Q: The target is a DUF4286 family protein: MKTRTLLLLRFNIVAEKEDELNKWYDEVHLPSVVACPGFLSGRRFRANTLPTKAKGINVGKVAKYMTLYELESPAAYETKEFQQARGFREFVPFLSDVTLEMYEEIKCIEKEE

The starting binder is an antibody Fv: VH: QVQLVQSGAEVKKPGSSVKVSCKASGGSFSDNIYSWVRQAPGQGLEWMGWIYPKYKRANYAQKFQGRVIITADESSNTAYMELNSLKSEDTAVYYCAKDKEYRYGPGSNYYGYFIDIWGQGTMVTVSS VL: DIVLTQTPLSLPVSLGDQASISCRSSQSVLSLDGNTDIHWYLQKPGQSPKLLIYKTSSRASGVPDRFSGSGSGTDFTLKISRVEAEDLGVYFCSQQLLSVKFTFGAGTKLELK

Here is the predicted structure of the unmutated complex.
């Protein structure tokens, strides 16, 4: 039985650099990070509009982009390989609202069948 | 070596605006990021924002959003900081500074920044 | 956001003493975005701040080797092996946040007893 650790990154990027960052992130950065010891998967997400029936819920500010990494444990963050691979290179001045969070799985239920 | 020379001291009334200049020499002005930092008398340092002249991109600390405008004139190698709706608590020395990029190590994607070179400071006094 | 806590706020010394100044960065339990580097500045009376140490332990040009910086994670230290008169002033630690945003500690005043 495996307990999952999640590493969650959120950010905004200026429009002028958005396409360039997405190309690099998708083709180079995401594969490089997932190749590090202790990383199991990585998924990138773009913020979506809530369904009309959910509008009216007061939600906080949402960054346009999110990356979700699944880790074997928090130790994956500490490896030399990850510390080398992390980072946004020359895109750093063009980012805003950057957050990084770590969560431990406490319960998992999968639909049968 | 980059040097930063700022405009002279100013005395202002509450509700007015101030525009401080910062002339850079000895380097490639447009390729550097420049920060503005202030220091009230007897107090610590407070970062206000920065400008990247090459891309005409400025960013501001949340506290100053809406009151500060940071600009650059590439033809004169000069950065400017304008602070509007002045209050007595805006009395401070205002510094411009050149930021410097560093890398965590060879081949690292991790880029960091520190404030490298400081101007001499500009005293702005707000009193009625 | 990250807060830098310097201790002590005032450090009385005699010339020739060893001095040690601490800087601790705050860290949210939900965020592992600790900058691993701290920068140190010295502001002598009546002067602009000047860079002393960057990237935790690298001395800026012209800084004597009696100054040394160390630390990792959230705990950082500046040491002066033998205090000289020109070392008197206020020392600030600083940390850069991921999006080129800076924060400063409140300062430590090094002064004669």
């Amino acid at each position: 039985m495996k307990t999952r650790t999640l590493l969650l990154l959120r950010f905004n990027i200026v429009a002028e650099k958005e396409d360039e960052l997405n190309k690099w992130y998708d083709e180079v950065h995401l594969p490089s990070v997932v190749a590090c010891p202790g990383f199991l998967s990585g998924r990138r997400f773009r913020a979506n509009t809530l369904p009309t029936k959910a509008k009216g819920i007061n939600v906080g500010k949402v960054a346009k982009y999110m990356t979700l990494y699944e880790l074997e444990s928090p130790a994956a963050y500490e490896t030399k390989e990850f510390q080398q691979a992390r980072g946004f290179r020359e895109f750093v001045p063009f980012l805003s609202d950057v957050t990084l969070e770590m969560y431990e799985e406490i319960k998992c239920i999968e639909k049968e069948e | 070596q980059v040097q930063l020379v700022q405009s002279g001291a100013e005395v202002k009334k509450p509700g007015s605006s101030v525009k401080v200049s910062c002339k850079a020499s000895g380097g490639s002005f447009s390729d550097n990021i420049y920060s503005w930092v202030r220091q009230a008398p007897g107090q610590g340092l407070e970062w206000m924002g920065w400008i990247y002249p090459k891309y005409k991109r400025a960013n501001y600390a949340q506290k100053f959003q809406g009151r500060v405008i940071i600009t650059a004139d590439e033809s004169s190698n000069t950065a400017y900081m304008e602070l509007n709706s002045l209050k007595s608590e805006d009395t401070a020395v205002y510094y411009c500074a050149k930021d410097k990029e560093y890398r965590y190590g060879p081949g690292s994607n991790y880029y960091g920044y520190f404030i490298d070179i400081w101007g001499q400071g500009t005293m702005v006094t707000v009193s009625s | 956001d990250i807060v830098l806590t310097q201790t002590p706020l005032s450090l009385p010394v005699s010339l020739g003493d060893q001095a040690s100044i601490s800087c601790r960065s705050s860290q949210s339990v939900l965020s592992l975005d600790g900058n691993t580097d701290i920068h140190w500045y010295l502001q002598k009376p009546g002067q602009s701040p000047k860079l002393l140490i960057y990237k935790t332990s690298s001395r800026a040009s012209g800084v004597p080797d009696r100054f040394s910086g160390s630390g990792s994670g959230t705990d950082f230290t500046l040491k002066i092996s033998r205090v000289e008169a020109e070392d008197l002033g206020v020392y600030f630690c600083s940390q850069q946040l991921l999006s080129v945003k800076f924060t400063f500690g409140a300062g430590t005043k090094l002064e004669l007893k």

How does it sit?

A: Every structure and outcome here is a computed prediction, not a measurement. H: and L: mark the heavy and light chains, each numbered sequentially; target residues have no prefix. CDR-H2 gathers around P93 and F94, CDR-H3 follows Q84 to P93, and CDR-L3 reaches V92, P93 and V98. Each design builds on the best so far, and only improvements carry forward.

Q: Take K to E at H:100, E to F at H:101, N to D at H:109 and I to L at H:115. Only H:N109 makes steady contact, hydrogen bonding to the A85, F88 and R89 backbone. Binding up, down or flat?

A: Far down, with no reliable pose predicted. Aspartate's side chain cannot donate a hydrogen bond to A85, which may contribute.

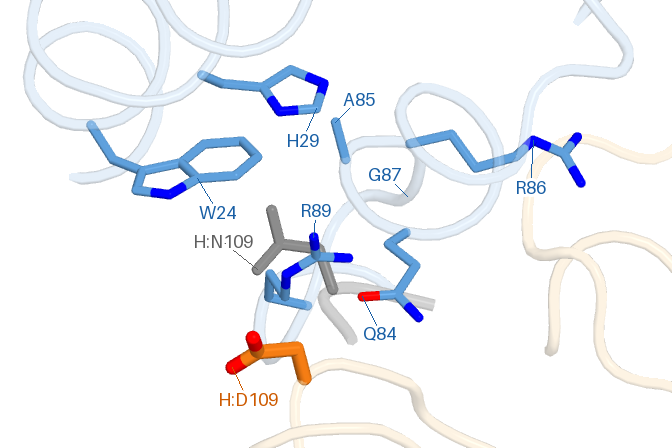
N to D at H:109 near A85 and R89, with the old side chain gray, the new orange and target residues blue. Dashes in these pictures mark polar contacts in a single prediction; the description keeps to bonds found in a majority of the models.

Q: H:Y52 touches P93 and F94, and H:Y55 touches K17 and F94. Are Y to I at H:52, Y to K at H:55 and N to D at H:109 likely to hurt?

A: Yes, binding is predicted to fall sharply, and the pose is uncertain. Losing aromatic packing and placing lysine beside K17 could add to any cost of the aspartate.

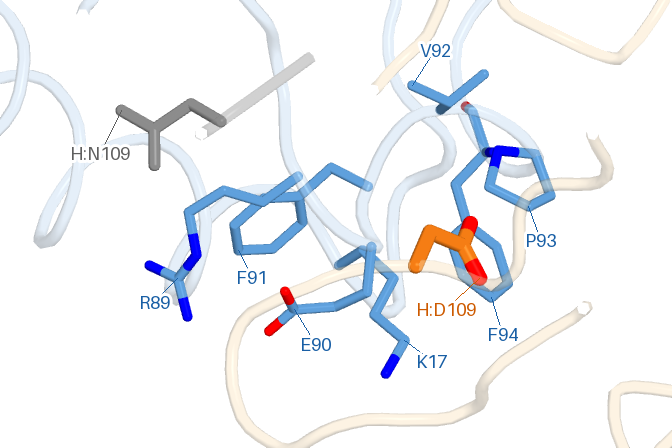
N to D at H:109, overlaid on the earlier pose, with R89 and E90.

Q: Suppose Y to F at H:52, Y to F at H:113 and L to R at L:32 are introduced. H:Y113 rests on V92 and P93; L:L32 grazes Y77 and L100. What happens?

A: Predicted binding weakens greatly, without a dependable pose. Either the missing hydroxyls or the added charge could matter.

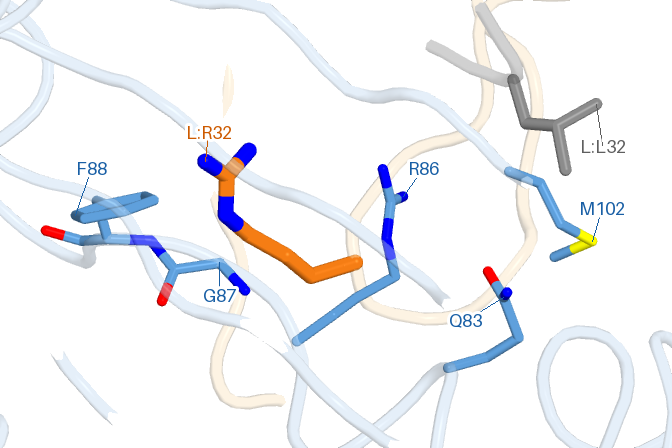
L to R at L:32, overlaid on the earlier pose, near Q83 and R86.

Q: H:R57 touches V14 and F94 and bonds to the P93 backbone. Up, down or flat after Y to F at both H:52 and H:55, plus R to K at H:57?

A: Down, in the prediction. All three keep their packing, but the pose shifts. The P93 bond goes, as do the H:P106 bond to Q84 and the H:N109 bond to A85, suggesting a less secure CDR-H3 despite new H:Y110 contacts.

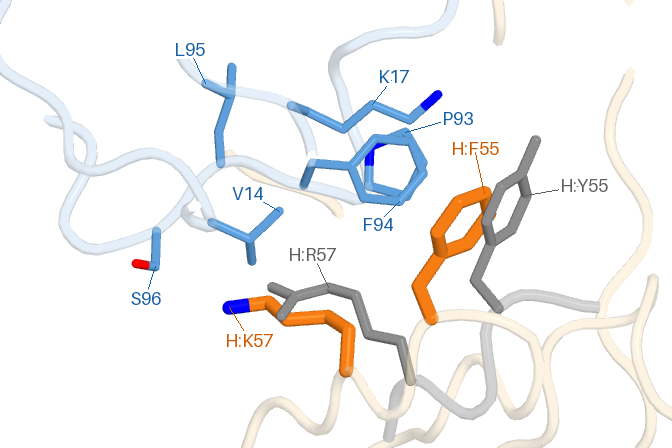
R to K at H:57 and Y to F at H:55, near K17 and F94.

Q: H:Y111 lies against R89 and E90, and L:S31 brushes L100. Would R to Y at H:57, Y to G at H:111 and S to A at L:31 hurt?

A: Yes, weaker binding is expected. H:Y57 still touches V14 and F94, and L:A31 grazes Y77. Glycine gives up the H:111 packing and H:P106 loses its Q84 bond, both plausible causes.

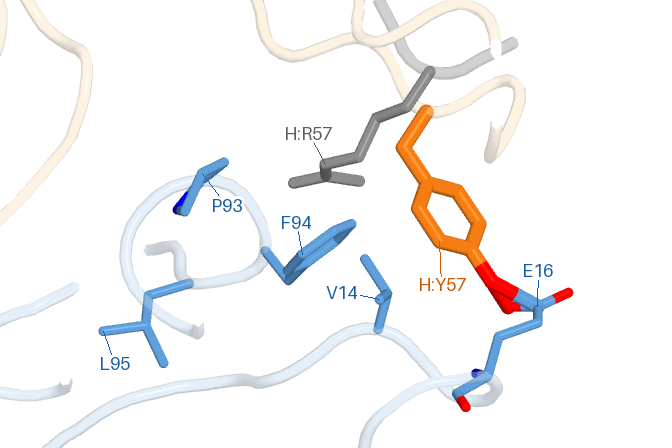
R to Y at H:57, near V14 and F94.

Q: Suppose we have L to P at L:32, Q to I at L:96 and L to M at L:98. L:Q96 skims V92, and L:L98 meets V98. What follows?

A: Much weaker predicted binding, with no clear placement. Proline might distort CDR-L1, but no mutation is isolated.

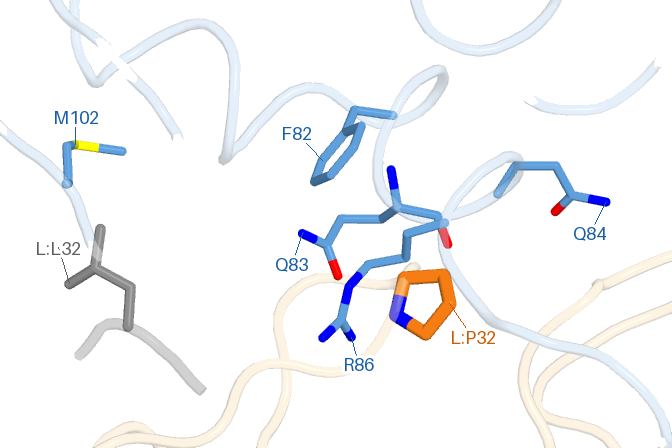
L to P at L:32, overlaid on the earlier pose, near Q83 and R86.

Q: The H:G107 backbone bonds to Q84. Up, down or flat with Y to E at H:52, R to W at H:57 and G to N at H:107?

A: Predicted binding is far down, and no pose is trustworthy. Glutamate probably suits the nonpolar P93 and F94 poorly.

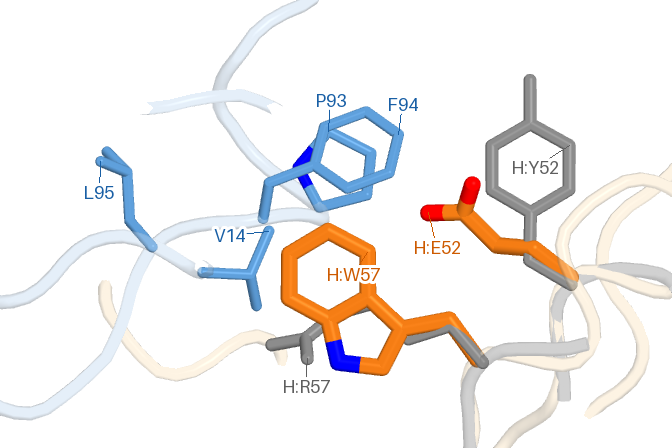
R to W at H:57 and Y to E at H:52, overlaid on the earlier pose, near P93 and F94.

Q: H:W50 covers P93, while H:Y110 packs against R86 and shares a backbone bond with it. Do W to L at H:50, G to R at H:107, and Y to F at both H:110 and H:111 hurt?

A: Yes, a large loss is predicted, with no settled pose. Leucine may cover P93 less well, and arginine may crowd the CDR-H3 turn.

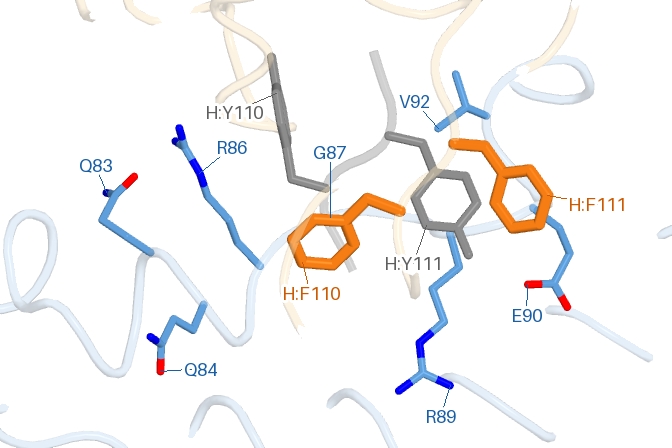
Y to F at H:110 and H:111, near R86, R89 and E90.

Q: H:S108 grazes Q83 and Q84, and L:D33 grazes R86. What would G to E at H:107, S to K at H:108 and D to N at L:33 do?

A: Binding is expected to weaken. In a shifted pose, L:N33 meets G87 and bonds to the F88 backbone, but neither new heavy-chain residue holds contact. Lost bonds to Q84, A85 and P93 apparently outweigh the gains.

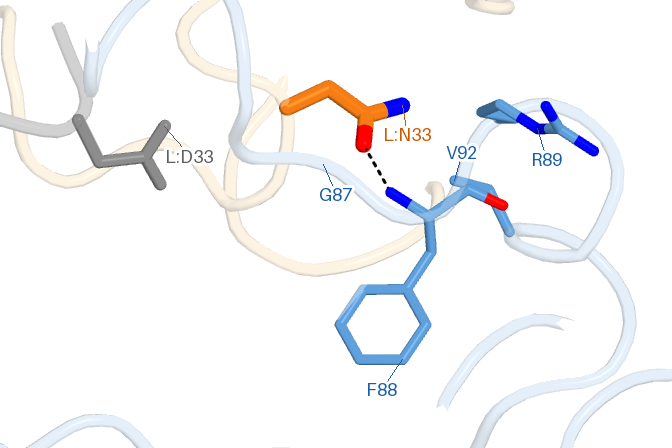
D to N at L:33 near G87 and F88, with the old binder overlaid on the new pose.

Q: Up, down or flat after G to F at H:107, N to T at H:109, Y to F at H:113 and L to K at L:98, all contact positions?

A: Steeply down, with no convincing pose predicted. Threonine may not reach A85, and lysine seems a poor partner for V98.

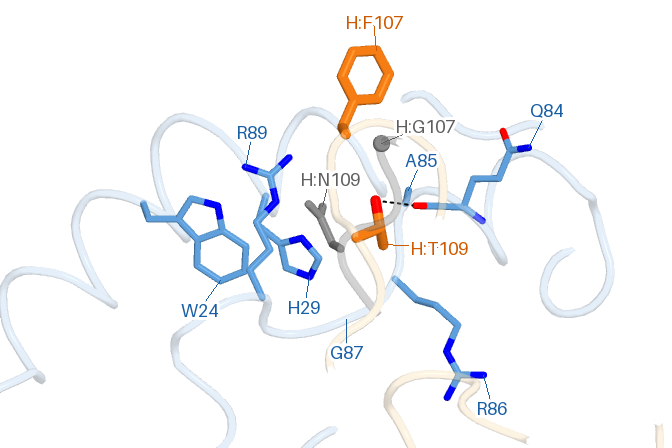
N to T at H:109 and G to F at H:107, near Q84 and A85.

Q: Is it harmful to combine W to I at H:50 and R to K at H:57, both touching P93, with N to L at H:109 and D to S at L:33?

A: Yes, predicted binding drops greatly, and the pose is unresolved. Leucine lacks the amide that bonds to A85, one possible cause.

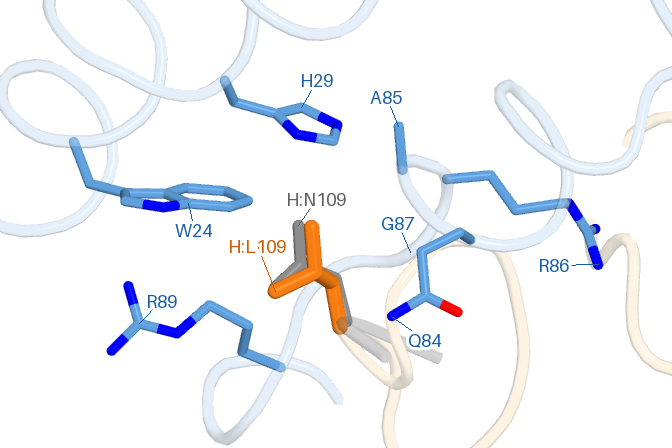
N to L at H:109, overlaid on the earlier pose, near A85 and G87.

Q: Suppose G to D at H:107, Y to V at H:110 and S to K at L:99 are introduced. H:G107 bonds to Q84, H:Y110 holds R86, and L:S99 skims V92, L95, S96 and V98. What happens?

A: Binding is predicted to weaken sharply, leaving the pose in doubt. The CDR-H3 turn may need glycine's flexibility, and valine offers R86 less surface than tyrosine, though the lysine could also contribute.

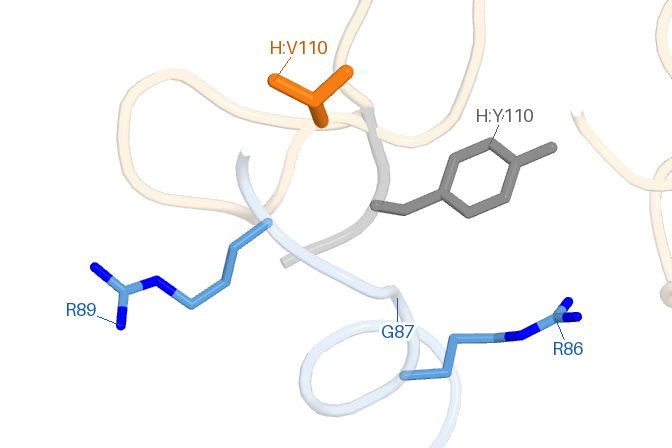
Y to V at H:110, near R86, G87 and R89.

Q: The mutations are now R to L at H:57, K to Q at H:100 and L to T at L:32. Only H:R57 has firm contacts, with V14, P93 and F94. Up, down or flat?

A: Predicted binding is up, making this the best design so far. H:L57 keeps the V14 and F94 packing, so the P93 bond appears dispensable. L:T32 now rests on Q83, which may help, while H:Q100 makes no steady contact.

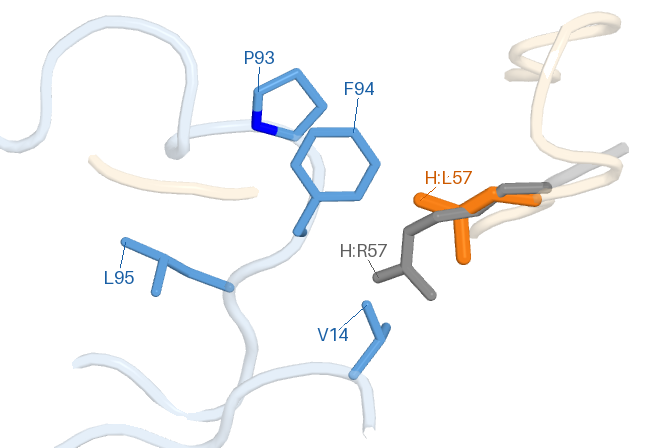
R to L at H:57, near V14 and F94.

Q: H:N109 now also bonds to the Q84 backbone, while H:Y113 and L:S99 keep their earlier contacts. Would N to Y at H:109, Y to H at H:113 and S to D at L:99 hurt?

A: Yes, severely, with no reliable pose predicted. Tyrosine may be too bulky where asparagine fits against the target's backbone.

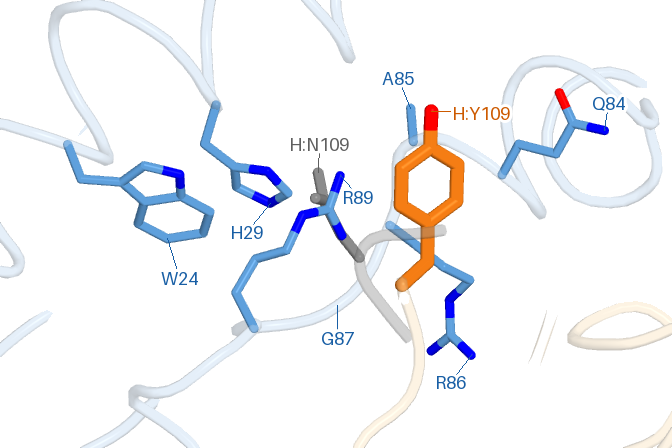
N to Y at H:109, near Q84, A85 and R89.

Q: H:Y110 holds R86, L:T32 touches Q83, L:L98 touches V98, and L:D33 lacks steady contact. What would happen with Y to N at H:110, T to I at L:32, D to I at L:33 and L to V at L:98?

A: Binding is expected to improve, so all four carry forward. L:I32 nestles against L9, F88 and L100 and shares a backbone bond with G87. L:I33 meets V92, L:V98 keeps V98, and L:S99 bonds to the L95 backbone. The added nonpolar packing plausibly outweighs H:N110 merely grazing R86 and G87.

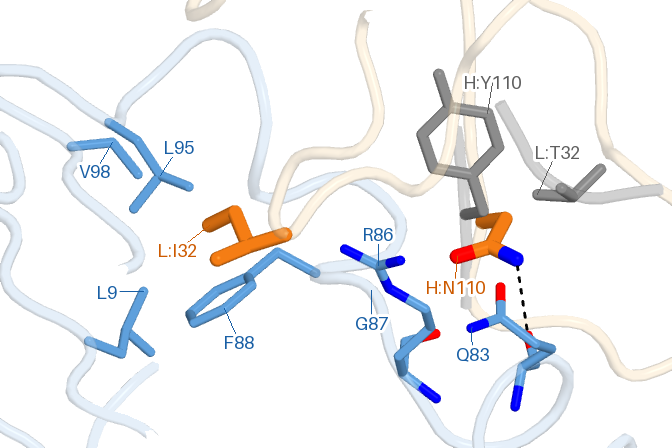
T to I at L:32 and Y to N at H:110 near L9, R86 and F88, with the old binder overlaid on the new pose.

Q: Next come D to L at H:99, G to S at H:105 and I to G at L:32. Neither heavy-chain residue has steady contact, whereas L:I32 has that packing. Up, down or flat?

A: Up, by prediction, giving a new best design so far. L:G32 loses its contacts, and the L:S31 bond to R86 and L:S99 bond to L95 disappear. However, H:S105 bonds to Q84, and L:I33 now covers L9 and L100 while its backbone bonds to R86, which may compensate. Contacts don't explain any effect of H:L99.

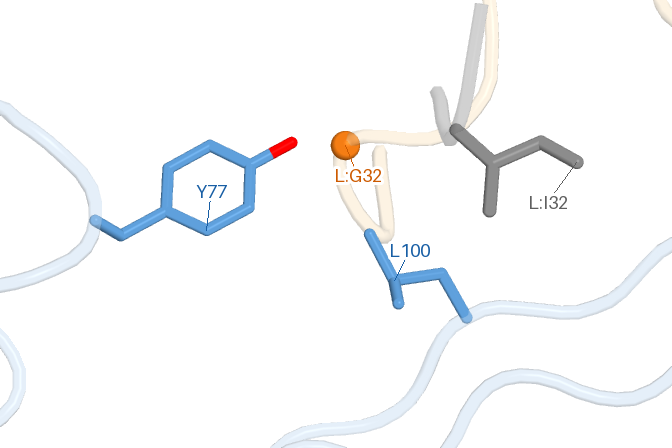
I to G at L:32 near Y77 and L100, with the old binder overlaid on the new pose.

Q: H:Y55 now also bonds to K17, and H:Y113 still covers V92 and P93. Are Y to R at H:55, S to N at H:105, Y to I at H:113 and I to L at L:33 likely to hurt?

A: Yes, far weaker binding is predicted. H:R55 puts positive charge beside K17, H:N105 only brushes Q84, and H:I113 loses V92, as does L:V100. H:W50 moves from P93 to F94. Repulsion and lost contacts probably outweigh L:L33 packing against F88, V98 and L100.

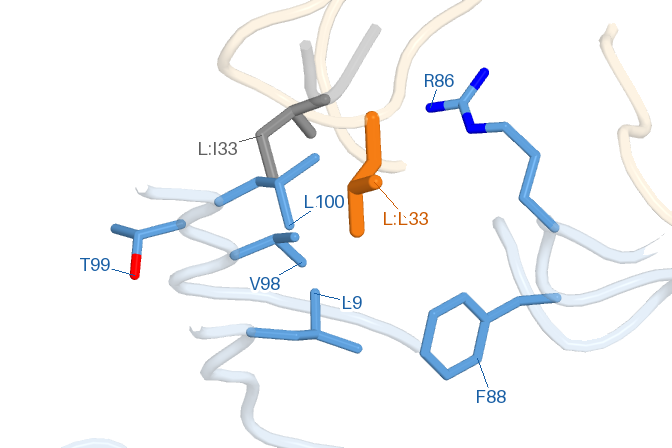
I to L at L:33, near F88, V98 and L100.

Q: Which design is best overall?

A: This one, predicted to bind far better than the start: VH: QVQLVQSGAEVKKPGSSVKVSCKASGGSFSDNIYSWVRQAPGQGLEWMGWIYPKYKLANYAQKFQGRVIITADESSNTAYMELNSLKSEDTAVYYCAKLQEYRYSPGSNNYGYFIDIWGQGTMVTVSS VL: DIVLTQTPLSLPVSLGDQASISCRSSQSVLSGIGNTDIHWYLQKPGQSPKLLIYKTSSRASGVPDRFSGSGSGTDFTLKISRVEAEDLGVYFCSQQLVSVKFTFGAGTKLELK

It carries H:L57, H:L99, H:Q100, H:S105, H:N110, L:G32, L:I33 and L:V98.

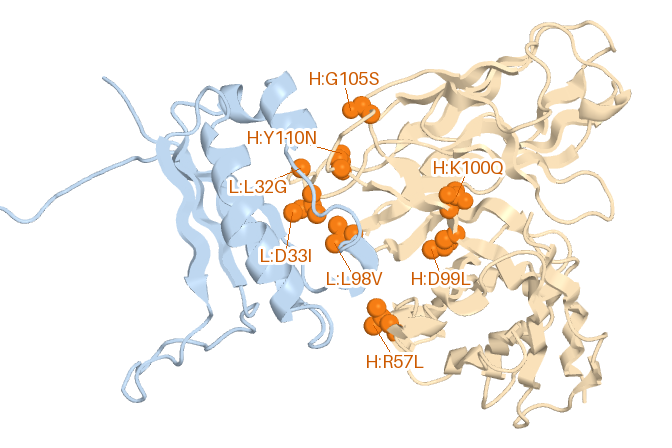
The final complex, target pale blue and binder pale orange, with side chains changed from the start as orange spheres.

Q: What does this target want from a binder?

A: The mutations come in groups, so individual roles are inferred. The predictions favor nonpolar cover over V92, P93 and F94: aromatics at H:50, H:52, H:55 and H:113, with leucine sufficient at H:57. Along Q84 to E90, they favor hydrogen bonds from H:S105, H:N109 and the CDR-H3 backbone, with glycine at H:107 and tyrosine packing at H:111. Near L9 and L100, they favor a hydrophobic CDR-L1 side chain such as L:I33. They disfavor replacing H:N109 or H:G107, removing the rings around P93, and placing positive charge beside K17.